# Edits to a minibinder for an HTH LysR-type domain-containing protein

The starting design is an 82-residue minibinder that lays its third strand alongside a strand of the target, an HTH LysR-type domain-containing protein, and rests two helices against the neighboring surface. All structures and effects here are predictions, and none comes from a binding experiment.

Target sequence: MALPPLNTLRVFEAAARHGSFVRAAQELHVTHGAVSRQIRQLEASLGVDLFERRNRAVFLTPAGDQLHAAATDAFEILTDSIDRIARRAMSSTLVVSCEPTLAMRWLIPRLSRFQARHPAIQVHLFAAGGPIDFARTGVDVALRRDDFAWPAHVHAAPICDEWIGPVHARQADIAARRRLLHTVTRPDAWQAWWRASSTARPRGRLPEARYEHFYLSLQAALAGQGTAIASKLMAGDDLKDGRLVAPEGFRRDGSGYYLLADAPIAPDSAAGAWLAWLREETAATLAD

Starting design: MKFIIEARLSKNIKLEFIFFVDDDDDRKPSAPFEMRLVLNEEQSKELSKLNSRDIDDAFQEAYAKYEEAYEKYLEEKRKRRR

The two are predicted to dock like this:
């Protein structure tokens, strides 16, 4: 089946996003009637209804939901490509990716230092984890821990080792300290700690809690609800401020942080400046 | 499905959180977010005065807004099923 007229998809996306043909018409600078005609044309082309009208409101059908998700993804790809083209025509924008917990707890508090040193470089941060499609996302460099395999063509520059250790709030009582906080996205963290520290898992059953994300388990530890295994980078500011304590210290777990790119990182480029700065800032955090 | 939630980090800086939802069930989504931050020079100077606690507060604001929006989405979804 050939693509429907692209303008009908553009109109459909706006109408779906607003939940209103009137507001879509306002955004697109056309009449309500024009929007309605374009939607009917698209529905006729597909042979299905994409909207239904109930009680003076417009709702997506199941087919409408499906097409809206697809159209949203497709337009994001196009917008990202157009932004990359426009960015290449401007001076220096560096699009960086960083895993969300590290971004929120470590990188964002330090971003102003980079931009003060490199005022000609504008940083766009997308906090996302896991594998990266540089061409699709428009990301120039991605800060990642080596807990997944990346394709052989991806260039990886080492930044630092990962250091892990148990942390709890300074004021946590003995009962809270014994409660093990687990992170679904790092399910083996406590096992990695016991291996890295050459310590045995404590005998007997300990109270446990599970959190869906590393950020949440650290927040629980800060609230005095238990002990979590933390990355030294992610806990560094709270350790310095005394909100968290690490009575058993940190040990390397064999993993490390890398800056990933789809091309070699030239030292005199914006990406090279970013790498050098990351190495300096992580070294400073790990020295604390 | 995506929920795009803004939270105020400081007077002139907002964080944009993108929460991803699996459409298959009424359960709360497990992975909370991607996030976007773009700064100009003035906002970069403002950022230097912030710490991780300010970011934690912005996240808590965003997550509360997301939960409210998600509950409204589930309520509307149930109404369509009848």
């Amino acid at each position: 089946m050939a693509l429907p007229p692209l303008n009908t998809l553009r109109v459909f996306e706006a109408a779906a996003r607003h939940g209103s043909f009137v507001r879509a018409a306002q955004e697109l600078h056309v009449t309500h009637g024009a929007v309605s005609r374009q939607i009917r044309q698209l529905e006729a082309s597909l042979g299905v209804d994409l909207f239904e009208r109930r009680n003076r409101a417009v709702f997506l059908t199941p087919a409408g939901d499906q097409l809206h998700a697809a159209a949203t993804d497709a337009f994001e790809i196009l917008t990202d490509s157009i932004d990359r083209i426009a960015r290449r025509a401007m001076s220096s924008t560096l699009v960086v990716s960083c895993e969300p917990t590290l971004a929120m707890r470590w990188l964002i508090p330090r971003l102003s230092r980079f931009q003060a040193r490199h005022p000609a470089i504008q940083v766009h941060l997308f906090a996302a984890g896991g594998p990266i499609d540089f061409a699709r996302t428009g990301v120039d460099v991605a800060l990642r821990r080596d807990d997944f395999a990346w394709p052989a063509h991806v260039h990886a520059a080492p930044i630092c080792d990962e250091w892990i250790g148990p942390v709890h709030a300074r004021q946590a009582d003995i009962a809270a300290r014994r409660r093990l906080l687990h992170t679904v996205t790092r399910p083996d963290a406590w096992q990695a700690w016991w291996r890295a520290s050459s310590t045995a898992r404590p005998r007997g059953r300990l109270p446990e809690a599970r959190y869906e994300h590393f950020y949440l388990s650290l927040q629980a530890a800060l609230a005095g609800q238990g002990t979590a295994i933390a990355s030294k980078l992610m806990a560094g500011d709270d350790l310095k401020d005394g909100r968290l304590v690490a009575p058993e210290g940190f040990r390397r777990d064999g993993s490390g942080y890398y800056l990933l790119a789809d091309a070699p990182i030239a030292p005199d480029s914006a990406a090279g400046a970013w790498l050098a700065w990351l190495r300096e800032e992580t070294a400073a955090t790990l020295a604390d | 499905m995506k929920f795009i939630i803004e939270a105020r980090l400081s007077k002139n800086i907002k964080l944009e959180f993108i929460f991803f939802v699996d459409d298959d069930d009424d359960r709360k989504p497990s992975a909370p977010f991607e996030m976007r931050l773009v700064l100009n020079e003035e906002q970069s100077k403002e950022l230097s005065k912030l710490n991780s606690r300010d970011i934690d507060d912005a996240f808590q604001e965003a997550y509360a807004k997301y939960e409210e929006a998600y509950e409204k989405y589930l309520e509307e979804k149930r109404k369509r099923r009848r």

Binder Met35 and Leu37 form backbone hydrogen bonds with target Ala127 and Leu125. Binder Phe33, Met35, Leu37, Ile55 and Phe59 cover a nonpolar patch around target Pro100, Met104 and Ile108, while binder Asp56 forms a salt bridge with target Arg105. All edits are to the binder, and this sequence is the initial working design.

## F33N and E76Q

Phe33, in the third strand, lies against target Pro100 and Met104, while Glu76, in the second helix, only grazes the target. Replacing them with asparagine and glutamine is predicted to weaken binding, and neither edit is kept. Asn33 makes only faint contacts, and Gln76 has no stable partner. A small polar amide probably covers this nonpolar surface less well than a ring.

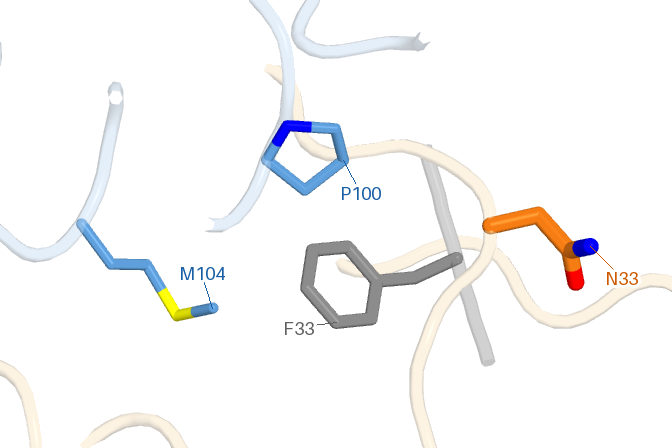
F33N near target Pro100 and Met104, with the old side chain gray, the new one orange and target residues blue. In every panel, a dashed line is a polar contact in that particular model; a bond that most other predictions lack is treated as absent in the text.

## P29E and M35F

Loop residue Pro29 has no lasting target contact, whereas Met35 touches target Met104, Ile108 and Ala127. The edited design scores above the working design and replaces it. Phe35 keeps those contacts and the backbone bond, and also reaches target Pro100. Since Glu29 finds no steady partner, fuller coverage by the ring is the likelier explanation, although the edits are not tested separately.

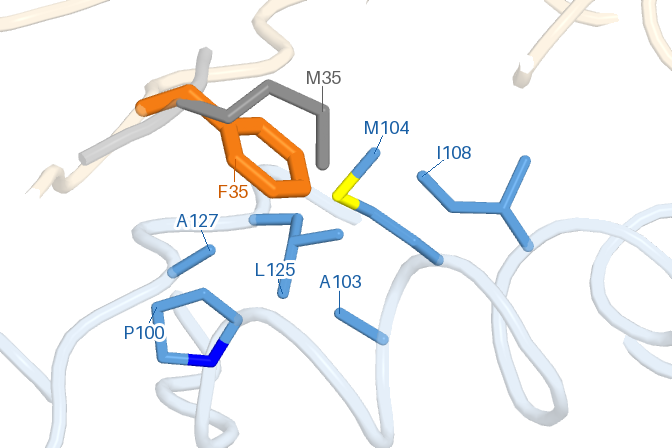
M35F among target Pro100, Met104, Ile108 and Ala127.

## F33W, E34D and I55E

Phe33 contacts target Pro100, Met104 and His213, and Glu34 touches target Ala128. Ile55, in the second helix, sits against target Met104, Ile108 and Pro109. By the model, this design is far less likely to bind, so it is dropped.

Trp33 adds target Tyr215 but loses a backbone hydrogen bond to His213, and Asp34 still touches Ala128. Glu55 loses Ile108 and brings a charge to a nonpolar patch. That mismatch is a plausible cost, though the bulk of tryptophan may also contribute.

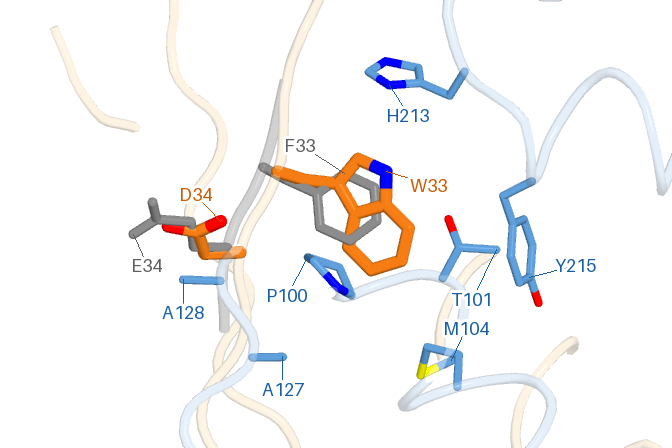
F33W and E34D beside target Pro100, Met104, Ala128, His213 and Tyr215.

## F35V, R36W and I55V

Phe35 and Ile55 share the target's Met104 and Ile108, while Arg36 lies on target Phe126 and forms a salt bridge with target Asp80. These three edits are predicted to weaken binding greatly and are discarded. Both valines retain Met104 but miss Ile108, and Val35 also loses Pro100. Trp36 keeps Phe126 without the salt bridge. Shrinking two side chains over the same patch may leave it underfilled.

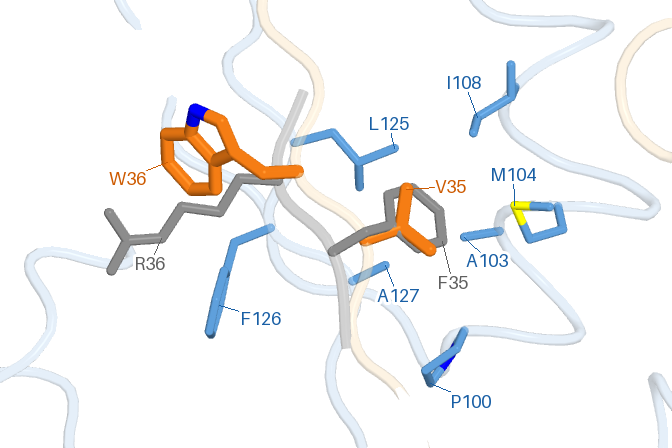
F35V and R36W near target Pro100, Met104, Ile108 and Phe126.

## R36K and S52V

Arg36 contacts target Phe126 and Asp80, and Ser52, in the second helix, just brushes target Arg243. With lysine and valine in their places, predicted binding strengthens, making this the working design. Lys36 stays on Phe126 but gives up the salt bridge. Val52 settles against target Arg105 and Asp237, and binder Arg53 gains a salt bridge with target Asp241. These additions around the helix may outweigh the lost ion pair.

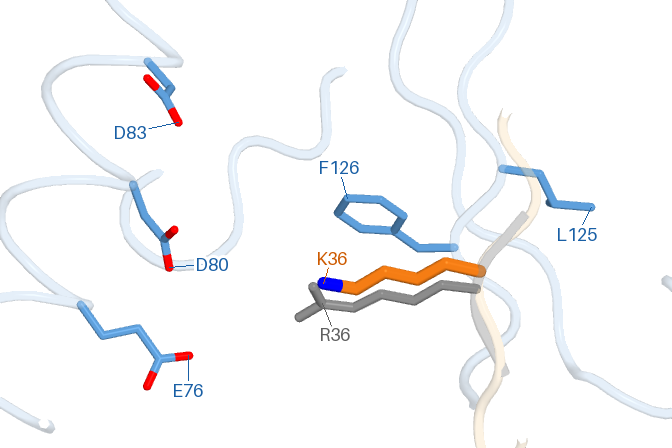
R36K with target Asp80 and Phe126.

## A31Y, D56S and F59M

Loop residue Ala31 grazes target His213. In the second helix, Asp56 pairs with target Arg105 and hydrogen bonds to Tyr215 and Gln219, while Phe59 rests on target Met104 and Tyr215. The design scores below the working design and is set aside.

Tyr31 reaches target Glu99, Gly129 and Gly130, and Met59 keeps both partners of the old ring. Ser56, short and uncharged, loses the salt bridge and both hydrogen bonds, which is the most evident candidate for the decline.

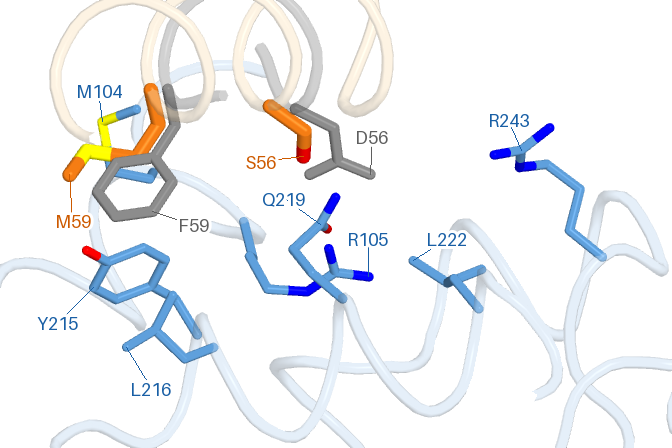
D56S and F59M facing target Met104, Arg105, Tyr215 and Gln219.

## E29M and L47I

Glu29 lightly touches target Val184 and Glu212, and Leu47, in the first helix, contacts target Leu111. Predicted binding is essentially unchanged, so the working design stands. Met29 makes no steady contact, and Ile47 meets target Ile108 in place of Leu111. One nonpolar contact seems to substitute for another.

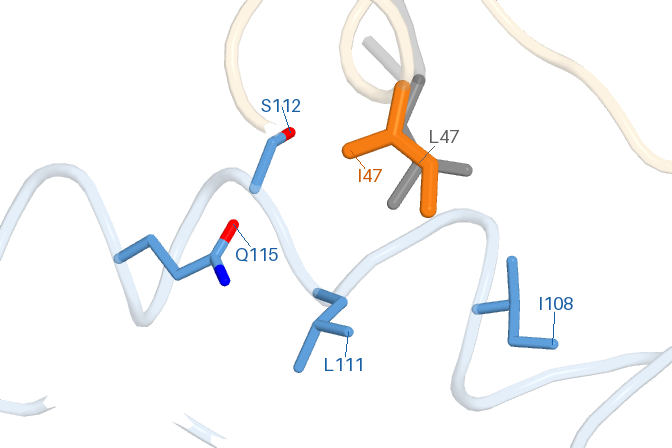
L47I near target Ile108 and Leu111.

## K36E and L37A

These neighbors in the third strand cover different surfaces: Lys36 lies on target Phe126, and Leu37 on target Ile108 and Leu125. The pair of edits scores far below the working design and is not retained. Glu36 keeps Phe126 and adds a hydrogen bond to target His124. Ala37 preserves the backbone bond but loses both side-chain contacts. Strand pairing probably cannot make up for the missing leucine, although the charge reversal at position 36 may also matter.

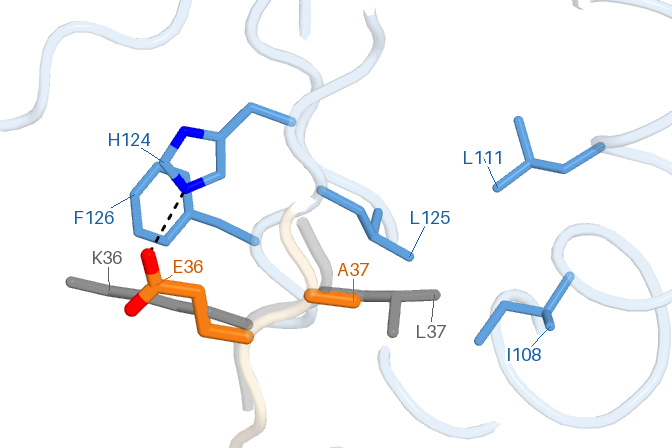
L37A and K36E beside target Ile108, His124, Leu125 and Phe126.

## E29K and F35G

Glu29 skims target Val184 and Glu212, while Phe35 spans target Pro100, Met104, Ile108 and Ala127. The model makes this design less likely to bind, and the edits are dropped. Lys29 only brushes Glu212, and Gly35 retains just the backbone bond to Ala127. Removing the ring presumably leaves a gap, and glycine may also loosen the strand.

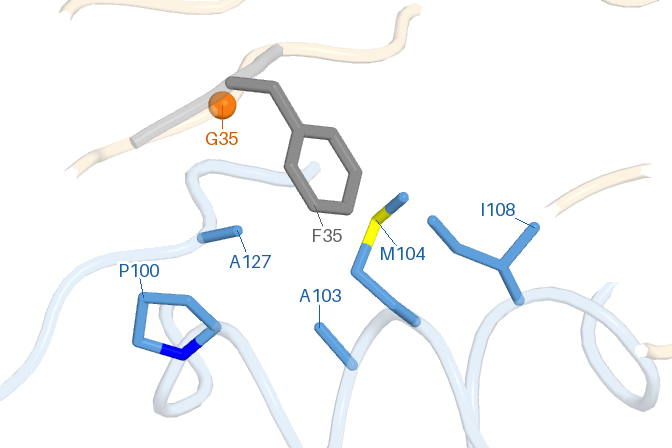
F35G opposite target Pro100, Met104, Ile108 and Ala127.

## I55A, F59N and Y63L

Along the second helix, Ile55 contacts target Met104, Ile108 and Pro109, Phe59 contacts Met104 and Tyr215, and Tyr63 grazes target Glu212 and Leu216. Predicted binding weakens sharply, and the working design is kept. Ala55 touches only Met104. Asn59 hydrogen bonds to Tyr215 but leaves Met104, and Leu63 meets Tyr215. Binder Phe33 also loses Met104, so reduced coverage of this methionine and its neighbors is a likely cause.

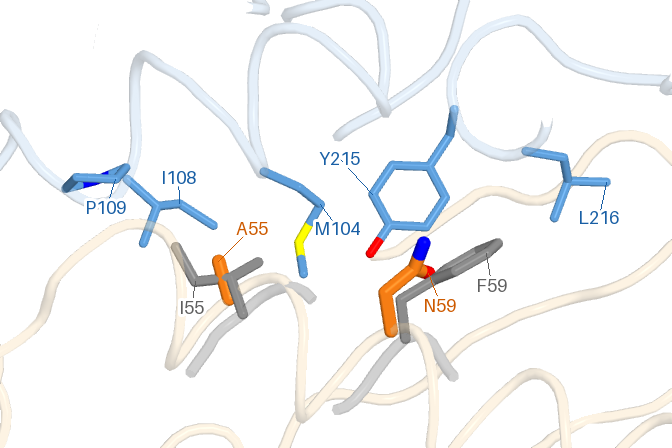
I55A and F59N near target Met104, Ile108, Pro109 and Tyr215.

## E29A and Y63W

Glu29 makes marginal contact with target Val184 and Glu212, as Tyr63 does with target Glu212 and Leu216. This design scores about level with the working design and is not adopted. Neither Ala29 nor Trp63 touches the target consistently, suggesting that both positions contribute little here.

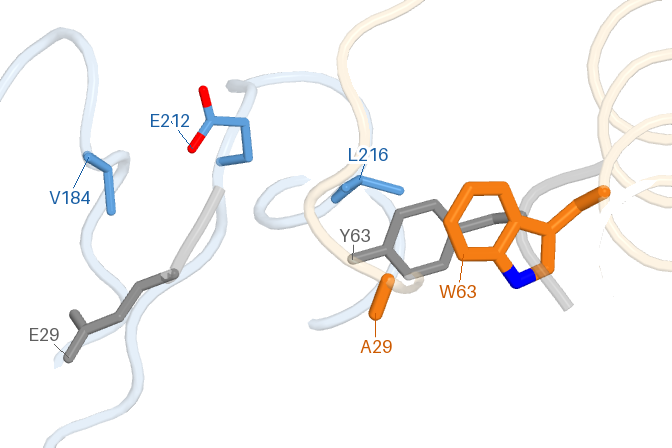
Y63W and E29A with target Val184, Glu212 and Leu216.

## V38H, L39N and F59M

In the loop after the third strand, Val38 rests on target His124 and Leu39 grazes target Gln122. Phe59 lies against target Met104 and Tyr215. Together, the edits are predicted to weaken binding, and none is carried forward. His38 adds a hydrogen bond to His124, Asn39 makes only light contacts, and Met59 keeps the same partners. The contacts do not explain the decline.

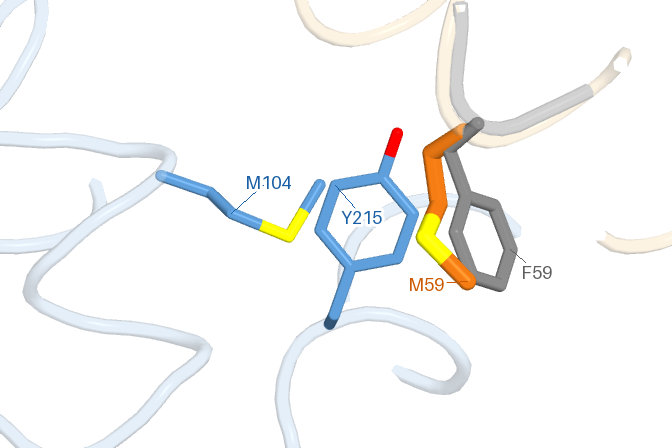
F59M beside target Met104 and Tyr215, with the old binder laid onto the new pose.

## L37R and Q60L

Leu37 touches target Ile108 and Leu125 and bonds to the backbone of the latter. Gln60, in the second helix, brushes target Gln219. This design is much less likely to bind, by the model, and is discarded. Leu60 sits more firmly against Gln219, but Arg37 has no stable target contact, losing even the backbone bond. A long, charged side chain probably cannot occupy this nonpolar site without disturbing the strand pairing.

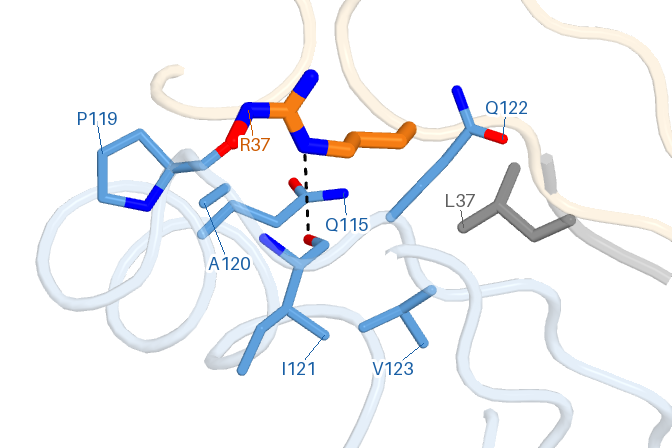
L37R with target Gln115, Ile121, Gln122 and Val123, the old binder laid onto the new pose.

## S30K, F33Y and I55V

Loop residue Ser30 contacts target Glu212. Phe33 touches target Pro100, Met104 and His213, and Ile55 touches target Met104, Ile108 and Pro109. The edits are predicted to strengthen binding, and all three enter the working design.

Tyr33 keeps the ring's contacts and adds a hydrogen bond to target Thr101, a plausible but not isolated source of the gain. Lys30 only grazes target Gly129. Val55 loses Pro109 but holds Met104 and Ile108, so the earlier decline involving I55V probably depended on its accompanying edits.

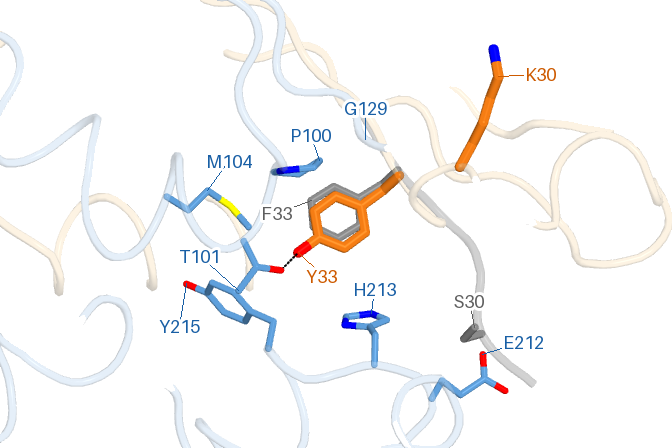
F33Y and S30K near target Pro100, Thr101, Met104, Gly129, Glu212 and His213.

## The resulting design

The best design overall carries P29E, S30K, F33Y, M35F, R36K, S52V and I55V. It scores far above the starting design, and its interface is predicted with confidence.

Final design: MKFIIEARLSKNIKLEFIFFVDDDDDRKEKAPYEFKLVLNEEQSKELSKLNVRDVDDAFQEAYAKYEEAYEKYLEEKRKRRR

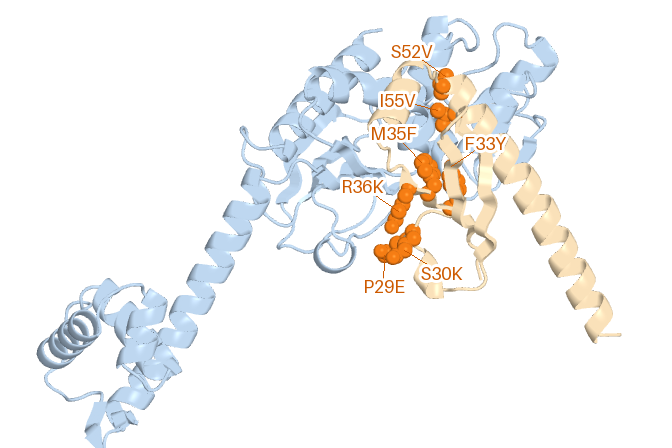
The whole final complex, with the target pale blue, the binder pale orange and side chains that differ from the start as orange spheres.

## What the target wants from a binder

The predictions favor a strand paired with target Leu125 and Ala127, with nonpolar side chains covering target Pro100, Met104 and Ile108. On the binder, this means phenylalanine at 35, leucine at 37 and a ring at 33, where tyrosine can also bond to target Thr101. Lysine at 36 can lie across target Phe126.

In the binder's second helix, the favored residues are valine at 52, valine or isoleucine at 55 and phenylalanine at 59. Beside them, Asp56 pairs with target Arg105 and Arg53 with target Asp241. Binder positions 29 and 63 appear tolerant, and 47 accepts leucine or isoleucine.

The predictions argue against small side chains at binder positions 33, 35 and 37, alanine at 55, charge at 37 or 55, and loss of the aspartate at 56. Because every design combines edits, these preferences remain inferences about individual positions.